# Side-chain swaps in a minibinder against a PAAT family protein

The target is a PAAT family amino acid ABC transporter substrate-binding protein from Oxalobacteraceae, or possibly one domain of it.

Target sequence: MRRVWRWRCLLWCAALGGALAGGAAPAATVRMGFGDNLPPYILVEQDGGIEVEVVREALALRGHTLRAEYLPMGRLPVAYRSGRVDAIMMDVGEDMAGRGHYAEPPVLYDNVFYTLRARKLHIERPEQLRGRSIMAFVGAAKRYPEWLGALSRSPDYVERNNQAAQPLLLALGRYDVVLSDRTIFQYYVWQRRERDPAFVMPAVDEHAFTRADPRDYRPVFRDAQLRDDFNAGLAQLRKSGRYRAIYGKYRGE

Starting binder sequence: MTRKEYEEVKKAFEKYRKDDINFTKDDIEELFELLRRLKEALEKALIEMDTELSDAIEVLIDDVQSKIDDAFEQLGLDSSERQKYKSEYYY

Folding the sequences together gives this model.
Amino acid sequence: MRRVWRWRCLLWCAALGGALAGGAAPAATVRMGFGDNLPPYILVEQDGGIEVEVVREALALRGHTLRAEYLPMGRLPVAYRSGRVDAIMMDVGEDMAGRGHYAEPPVLYDNVFYTLRARKLHIERPEQLRGRSIMAFVGAAKRYPEWLGALSRSPDYVERNNQAAQPLLLALGRYDVVLSDRTIFQYYVWQRRERDPAFVMPAVDEHAFTRADPRDYRPVFRDAQLRDDFNAGLAQLRKSGRYRAIYGKYRGE
Amino acid sequence: MTRKEYEEVKKAFEKYRKDDINFTKDDIEELFELLRRLKEALEKALIEMDTELSDAIEVLIDDVQSKIDDAFEQLGLDSSERQKYKSEYYY
Repeated sequence: MRRVWRWRCLLWCAALGGALAGGAAPAATVRMGFGDNLPPYILVEQDGGIEVEVVREALALRGHTLRAEYLPMGRLPVAYRSGRVDAIMMDVGEDMAGRGHYAEPPVLYDNVFYTLRARKLHIERPEQLRGRSIMAFVGAAKRYPEWLGALSRSPDYVERNNQAAQPLLLALGRYDVVLSDRTIFQYYVWQRRERDPAFVMPAVDEHAFTRADPRDYRPVFRDAQLRDDFNAGLAQLRKSGRYRAIYGKYRGE
Repeated sequence: MTRKEYEEVKKAFEKYRKDDINFTKDDIEELFELLRRLKEALEKALIEMDTELSDAIEVLIDDVQSKIDDAFEQLGLDSSERQKYKSEYYY
């Protein structure tokens, strides 16, 4: 019978084995650097958004608590090196292989060209943007020099921080093309419908022009075990459907 | 008029351009109201394709947001307290 000996053995093994063989890091508060406000991915004032909530839930599934710090993106490597944070959302082009442990990306940004479907525009090569009025996010031409570099000095090309107006301006025909992430664009369509029930977004076409590389947006953790715990939690979120539900929250689903 | 609204907010904001402000919570509320008015004016200027006015409004938005950050820091508000002033529509 598994009587007194197995019961006492379990207590002893649990005390010793749990500390050494438990696999997971002890419960920790993880200070993590995120970029600045970027609805719906990063909602600084709400301490939330898709990106923040995915990271928070992935860590929580492994017993950890997220403490988010919101910084200008260029400051993330400095905050990491100085020990201000335990992890950062991305390396900002600085190779961290010798200074940390890359994790799986919690989000994938997916920039596309939006056009009104009724216009029947074709955007498959950079030359097809010539002569089109284009509104993009700030820095788009620098990020996509093949597609936008030649256009960046045209009076028909504009970059603005205000992405909230993009769906309306496209709907009104003020621009032929808006460049946006799919989730950001959909979020602002939804937000505008909530604010103005009379708003009707016309049908749009999405023109993919680049492929998101998962390695472009990988978090960096100082502690390898916390990185492993994050990856395991993220995988659970994806399998459980919780990942999709977090996104759906910001699409009005 | 969109330009008149911009000029009114610009004028109302002038008291905040000095360096030695002792902020109150009422100042934060006023700054957020100015920010809301500017975001509305910016959308109208963008619809009108008024590039010069749109640029001017964006600069003033940045200035107002900077003073909100200064006020939050000076008053020592934590993230929970800052959330109480939040608007999902500040871009």

All structures and binding effects described here are predicted by computation, not measured in a laboratory.

## Design 1: position 51

The binder's threonine 51 is swapped to glutamine, and the modelled interaction gets stronger. Thr51, in helix 3, only grazes the target's Arg160, whereas Gln51 hydrogen bonds to both Arg160 and Tyr175 of the target. Glutamine is longer and ends in an amide that can donate and accept hydrogen bonds, so it probably reaches partners that threonine cannot. This design becomes the incumbent, the best so far and the basis for further swaps.

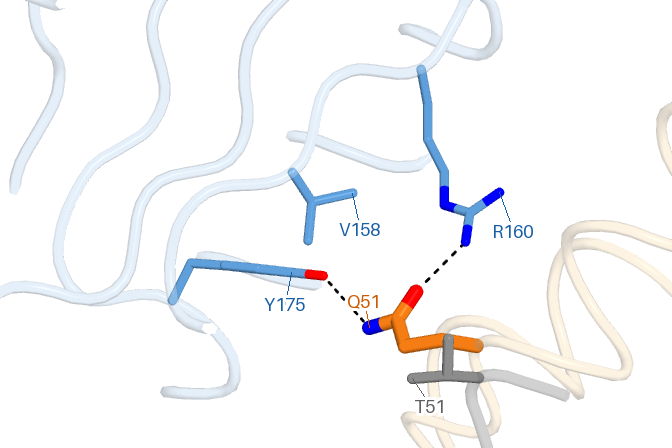
Threonine 51 to glutamine, with the old side chain in gray, the new one in orange, and the target's Val158, Arg160 and Tyr175 in blue. In every panel, a dashed line is a polar contact in that particular model; the text follows the consensus of the predictions, so the two can differ.

## Design 2: position 46

Swapping leucine 46 to aspartate in binder helix 2 gives a design that ranks lower. Leu46 packs against the target's Arg160, Asn162 and Leu169. Asp46 keeps the Leu169 contact and forms a salt bridge with Arg160, but no longer packs on Asn162. Shedding water from a carboxylate beside a hydrophobic residue is costly, and the bridge apparently does not repay it. The incumbent stays.

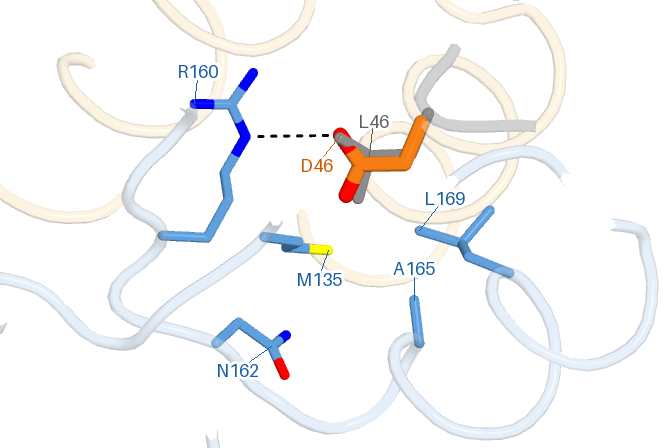
Leucine 46 to aspartate among the target's Met135, Arg160, Asn162, Ala165 and Leu169.

## Design 3: positions 46 and 58

With leucine 46 to tyrosine and glutamate 58 to glutamine, the modelled interaction gets much weaker. The binder's Tyr46 keeps leucine's partners and adds the target's Ala165. In helix 3, however, Glu58 has a salt bridge to the target's Arg160, while neutral Gln58 holds no lasting contact. The binder's Gln51 also loses its bond to the target's Tyr175. The missing charge is a plausible cause, though the bulky ring may contribute. Neither swap is kept.

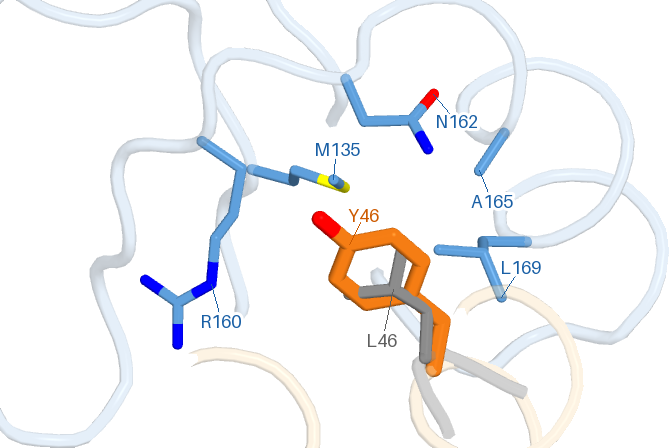
Leucine 46 to tyrosine, with the target's Arg160, Asn162, Ala165 and Leu169.

## Design 4: positions 32 and 79

This design combines phenylalanine 32 to tyrosine with serine 79 to asparagine, and it ranks higher. In binder helix 2, Phe32 has no stable contact, while Tyr32 brushes the target's Glu45. In helix 4, Ser79 skims the target's Ala68, and Asn79 instead skims Val44 and Glu45. Such light contacts do not explain the gain, and neither swap can be credited alone. Both enter the incumbent.

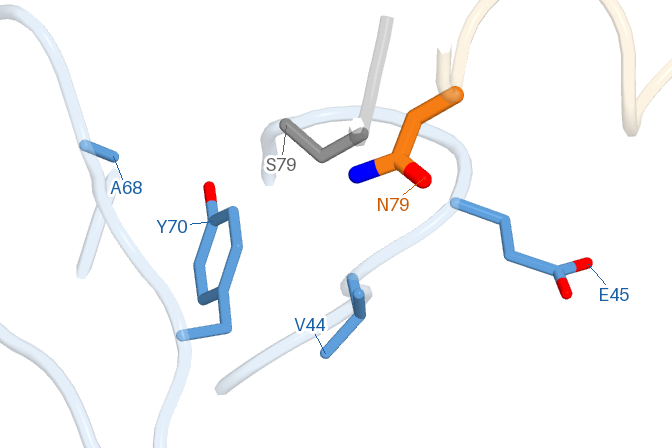
Serine 79 to asparagine near the target's Val44, Glu45, Ala68 and Tyr70.

## Design 5: positions 47, 89 and 91

Isoleucine 47 to aspartate, tyrosine 89 to phenylalanine and tyrosine 91 to phenylalanine together weaken the modelled interaction. Ile47, in binder helix 2, rests on the target's Leu168 and Leu172 and makes a backbone hydrogen bond with Arg174. The two tail tyrosines only graze the target's Pro39 and Tyr188. Afterwards the binder sits in a different pose, with none of the new residues in steady contact. A charge facing the leucines is the likeliest problem, although it is not tested alone. All three swaps are dropped.

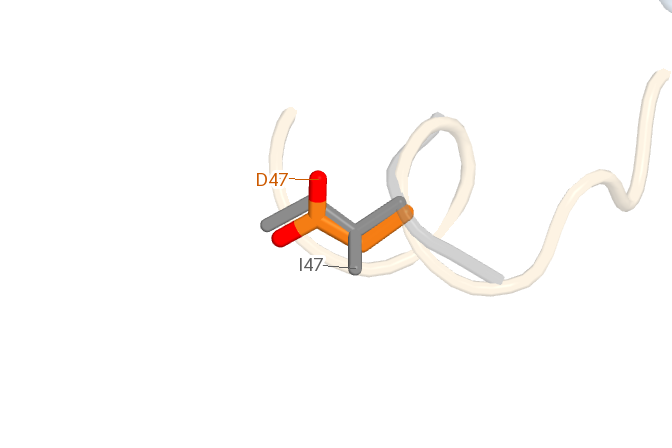
Isoleucine 47 to aspartate, with the old binder overlaid on the new pose and no target residue near enough to draw.

## Design 6: positions 86 and 91

Lysine 86 to histidine plus tyrosine 91 to asparagine leaves the ranking about level. In the binder's terminal loop, Lys86 hardly meets the target's Glu45, whereas His86 packs on it and hydrogen bonds to Glu45 and Gln46. Binder residue 91 trades a faint touch on the target's Tyr188 for one on Arg195. The new bonds may merely replace bonds to water. The incumbent is unchanged.

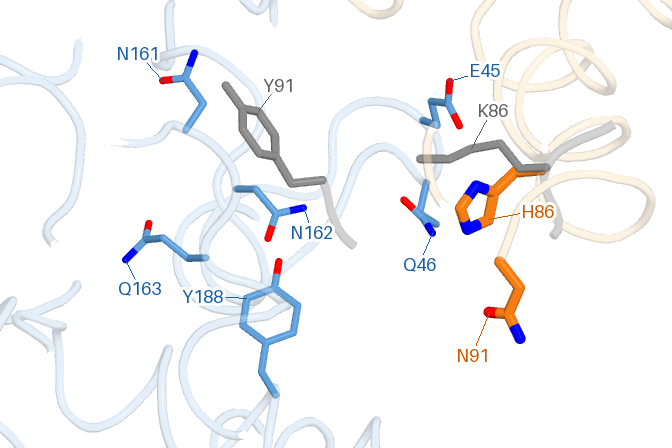
Lysine 86 to histidine and tyrosine 91 to asparagine, with target residues including Glu45, Gln46 and Tyr188.

## Design 7: position 86

On its own, lysine 86 to tyrosine makes little difference to the modelled interaction. The ring lies against the target's Glu45 and Gln46, a fuller contact than lysine's. Elsewhere, the binder's Leu46 and Gln83 gain contacts, while its Glu43 leaves the target's Leu168. As with histidine, more contact here brings no clear benefit, and the swap is set aside.

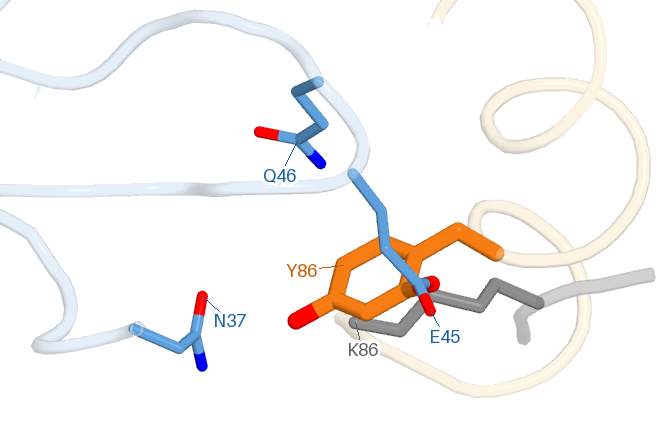
Lysine 86 to tyrosine beside the target's Asn37, Glu45 and Gln46.

## Design 8: positions 54, 89 and 90

The swaps are serine 54 to methionine, tyrosine 89 to glutamine and tyrosine 90 to lysine, and the design ranks far lower. In binder helix 3, Met54 packs on the target's Arg160, which Ser54 only brushes, but Gln51 loses its bond to the target's Tyr175. In the tail, Tyr90 lies against the target's Ala164 and Arg195, while neither Lys90 nor Gln89 finds a steady partner. Crowding near Arg160 or the loss of aromatic packing could be responsible. The incumbent stands.

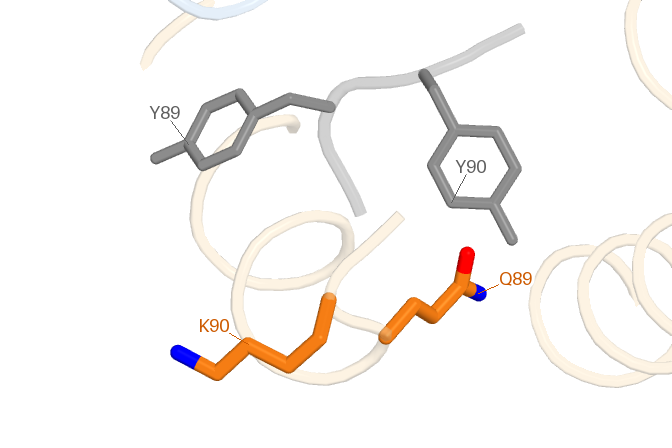
Tyrosine 90 to lysine and tyrosine 89 to glutamine, with the old binder overlaid on the new pose and no target residue within drawing range.

## Design 9: positions 46, 82 and 86

The modelled interaction gets far weaker with leucine 46 to isoleucine, arginine 82 to histidine and lysine 86 to methionine. The binder's Ile46 gains the target's Met135 and Asn162 but leaves Leu169. In helix 4, Arg82 has a salt bridge to the target's Glu45, while His82 hydrogen bonds to Asp36 instead. Met86 packs on the target's Asn37, Val44 and Glu45.

The pose shifts, and the binder's Glu43 and Ile47 come off the target's Leu168 and Leu172, respectively. The new contacts seem a poor exchange for that packing and the bridge, but no single swap can be blamed. None is retained.

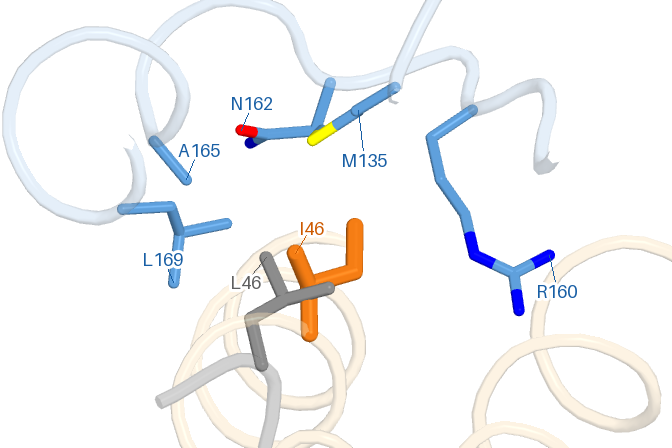
Leucine 46 to isoleucine, with the target's Met135, Arg160, Asn162 and Leu169.

## Design 10: position 42

After leucine 42 to methionine in binder helix 2, the design ranks about the same. Leu42 packs on the target's Asn162, while the more flexible Met42 only skims it and Arg160. Contacts gained elsewhere, including the binder's Leu46 on that same asparagine, may compensate. The incumbent keeps leucine.

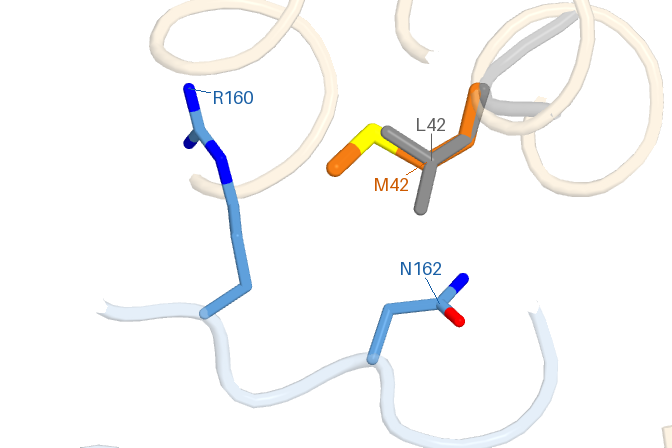
Leucine 42 to methionine next to the target's Arg160 and Asn162.

## Design 11: position 83

Glutamine 83 to lysine leaves the modelled interaction essentially unchanged. Both side chains, in binder helix 4, pack on the target's Gln46, but Lys83 lacks glutamine's hydrogen bond to the backbone of the target's Glu45. That bond appears dispensable, and the added charge forms no salt bridge. The incumbent remains in place.

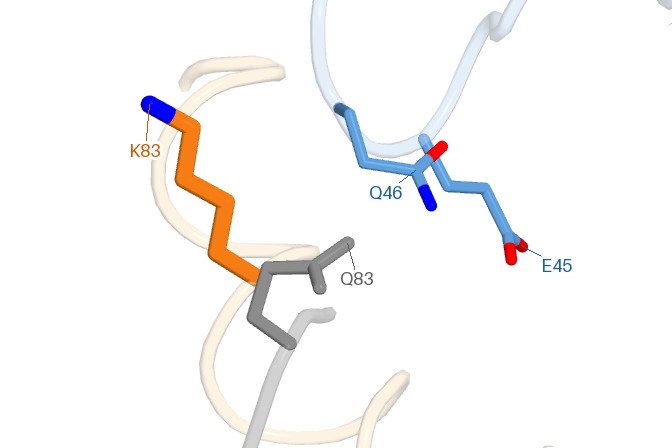
Glutamine 83 to lysine by the target's Glu45 and Gln46.

## Design 12: positions 65, 83 and 86

Combining glutamine 65 to arginine, glutamine 83 to lysine and lysine 86 to alanine makes the modelled interaction stronger. In binder helix 3, Gln65 scarcely reaches the target's Glu45, whereas Arg65 forms a salt bridge with it and packs on Asn37. Lys83 now makes a backbone-to-backbone hydrogen bond with Glu45, and the binder's Ala86 and Tyr32 both pack against that glutamate.

Since Lys83 alone changes little, the gain probably involves the new bridge, a closer fit allowed by alanine, or the combination. All three swaps pass into the incumbent.

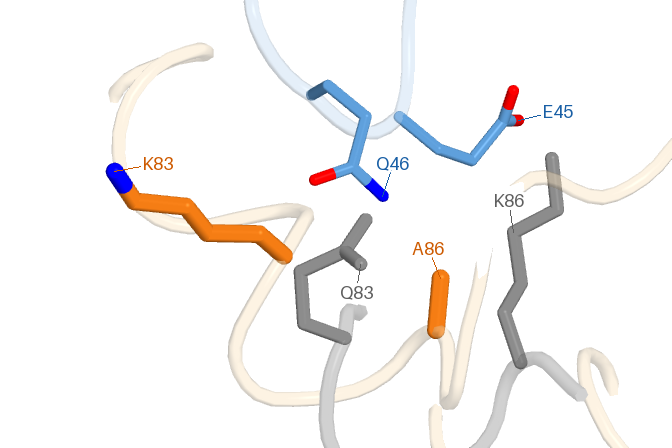
Glutamine 83 to lysine and lysine 86 to alanine, with the target's Glu45 and Gln46.

## Design 13: positions 58 and 91

A design carrying glutamate 58 to tryptophan and tyrosine 91 to glycine ranks much lower. The binder's Glu58 bridges to the target's Arg160 and hydrogen bonds to the backbone of Asn161 and Asn162. Trp58 merely packs on those asparagines. The binder's Leu46 and Gln51 also lose contacts with Arg160, and its Arg65 loses the bridge to the target's Glu45. Gly91 gives up only faint contacts, so position 58 is the likelier cause. Both swaps are discarded.

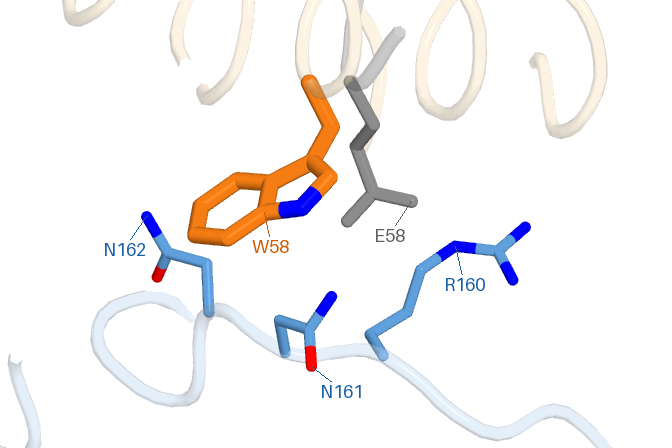
Glutamate 58 to tryptophan against the target's Arg160, Asn161 and Asn162.

## Design 14: position 58

Glutamate 58 to lysine, made alone, greatly weakens the modelled interaction. The binder's Lys58 packs on the target's Asn161 but loses the bridge to Arg160 and the hydrogen bonds to the nearby backbone. The binder's Leu46 also slips off the target's Leu169. This swap isolates the position, and together with the glutamine and tryptophan designs it suggests that a negative charge is needed here. Glu58 stays.

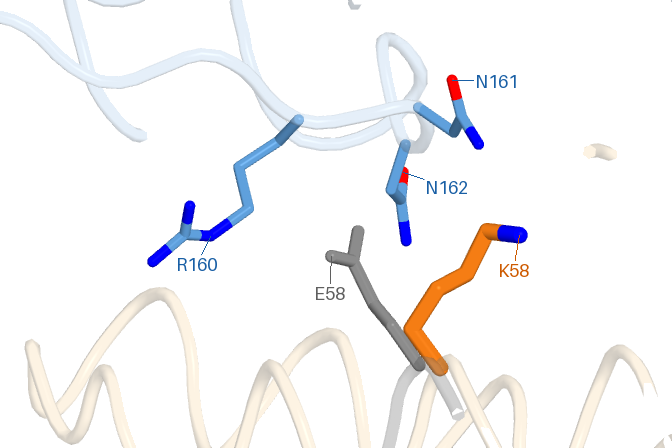
Glutamate 58 to lysine, with the target's Arg160, Asn161 and Asn162.

## Design 15: position 54

The ranking falls sharply with serine 54 to arginine. Where the binder's small Ser54 just brushes the target's Arg160, Arg54 presses a like charge against it. The binder's Leu46 and Ile47 also lose some of their packing. Repulsion is a likely factor, and bulk may be another, since the design with methionine here also ranks far lower. The incumbent keeps serine.

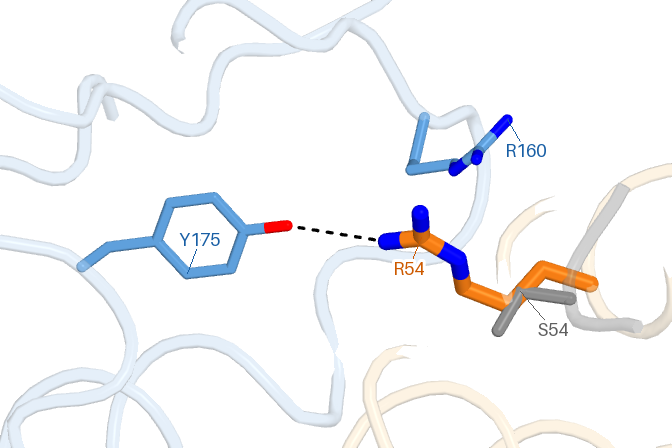
Serine 54 to arginine near the target's Arg160 and Tyr175.

## Design 16: positions 42 and 65

Leucine 42 to tyrosine, paired with arginine 65 to glutamine, gives a weaker modelled interaction. The binder's Tyr42 packs on the target's Asn162 as leucine does, but Gln65 gives up the Glu45 salt bridge and the Asn37 packing on the target. The binder's Gln51 and Glu58 also lose backbone hydrogen bonds. This supports a role for Arg65, though the larger ring at 42 could share the blame. Neither swap is adopted.

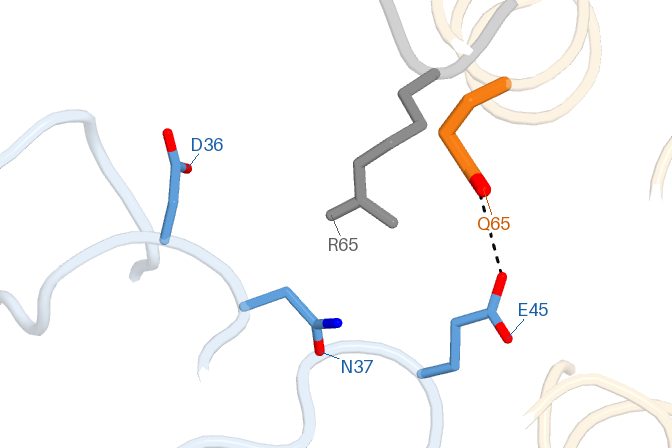
Arginine 65 to glutamine beside the target's Asp36, Asn37 and Glu45.

## What this target wants from a binder

The best design overall is design 12, which ranks far higher than the start and has a confidently predicted interface. It differs from the starting binder at Tyr32, Gln51, Arg65, Asn79, Lys83 and Ala86.

Final binder sequence: MTRKEYEEVKKAFEKYRKDDINFTKDDIEELYELLRRLKEALEKALIEMDQELSDAIEVLIDDVRSKIDDAFEQLGLDNSERKKYASEYYY

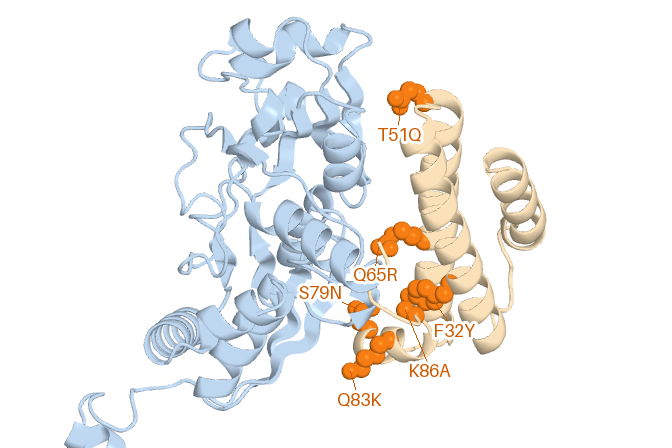
The final complex, with the target in pale blue, the binder in pale orange and the side chains that differ from the start as orange spheres.

Around the target's Arg160, the predictions favor acidic and hydrogen-bonding partners. The binder's Glu58 has the clearest support, Gln51 helps on its own, and Asp55 supplies a salt bridge that no swap tests. Binder position 54 seems best kept small.

Against the target's Leu168, Leu169 and Leu172, they favor aliphatic side chains, specifically the binder's Leu46 and Ile47. Nearby, binder position 42 tolerates leucine or methionine, and the untested Glu43 pairs with the target's Arg192.

Around the target's Glu45, they favor arginine at binder positions 65 and 82, although this evidence comes from combined swaps. Positions 83 and 86 are more permissive, and Tyr32 and Asn79 are supported only as a pair.

The predictions argue against positive charge at binder positions 54 and 58, against removing the acid at 58, and against putting an acid at 46 or, less certainly, 47, where it would face the target's leucines.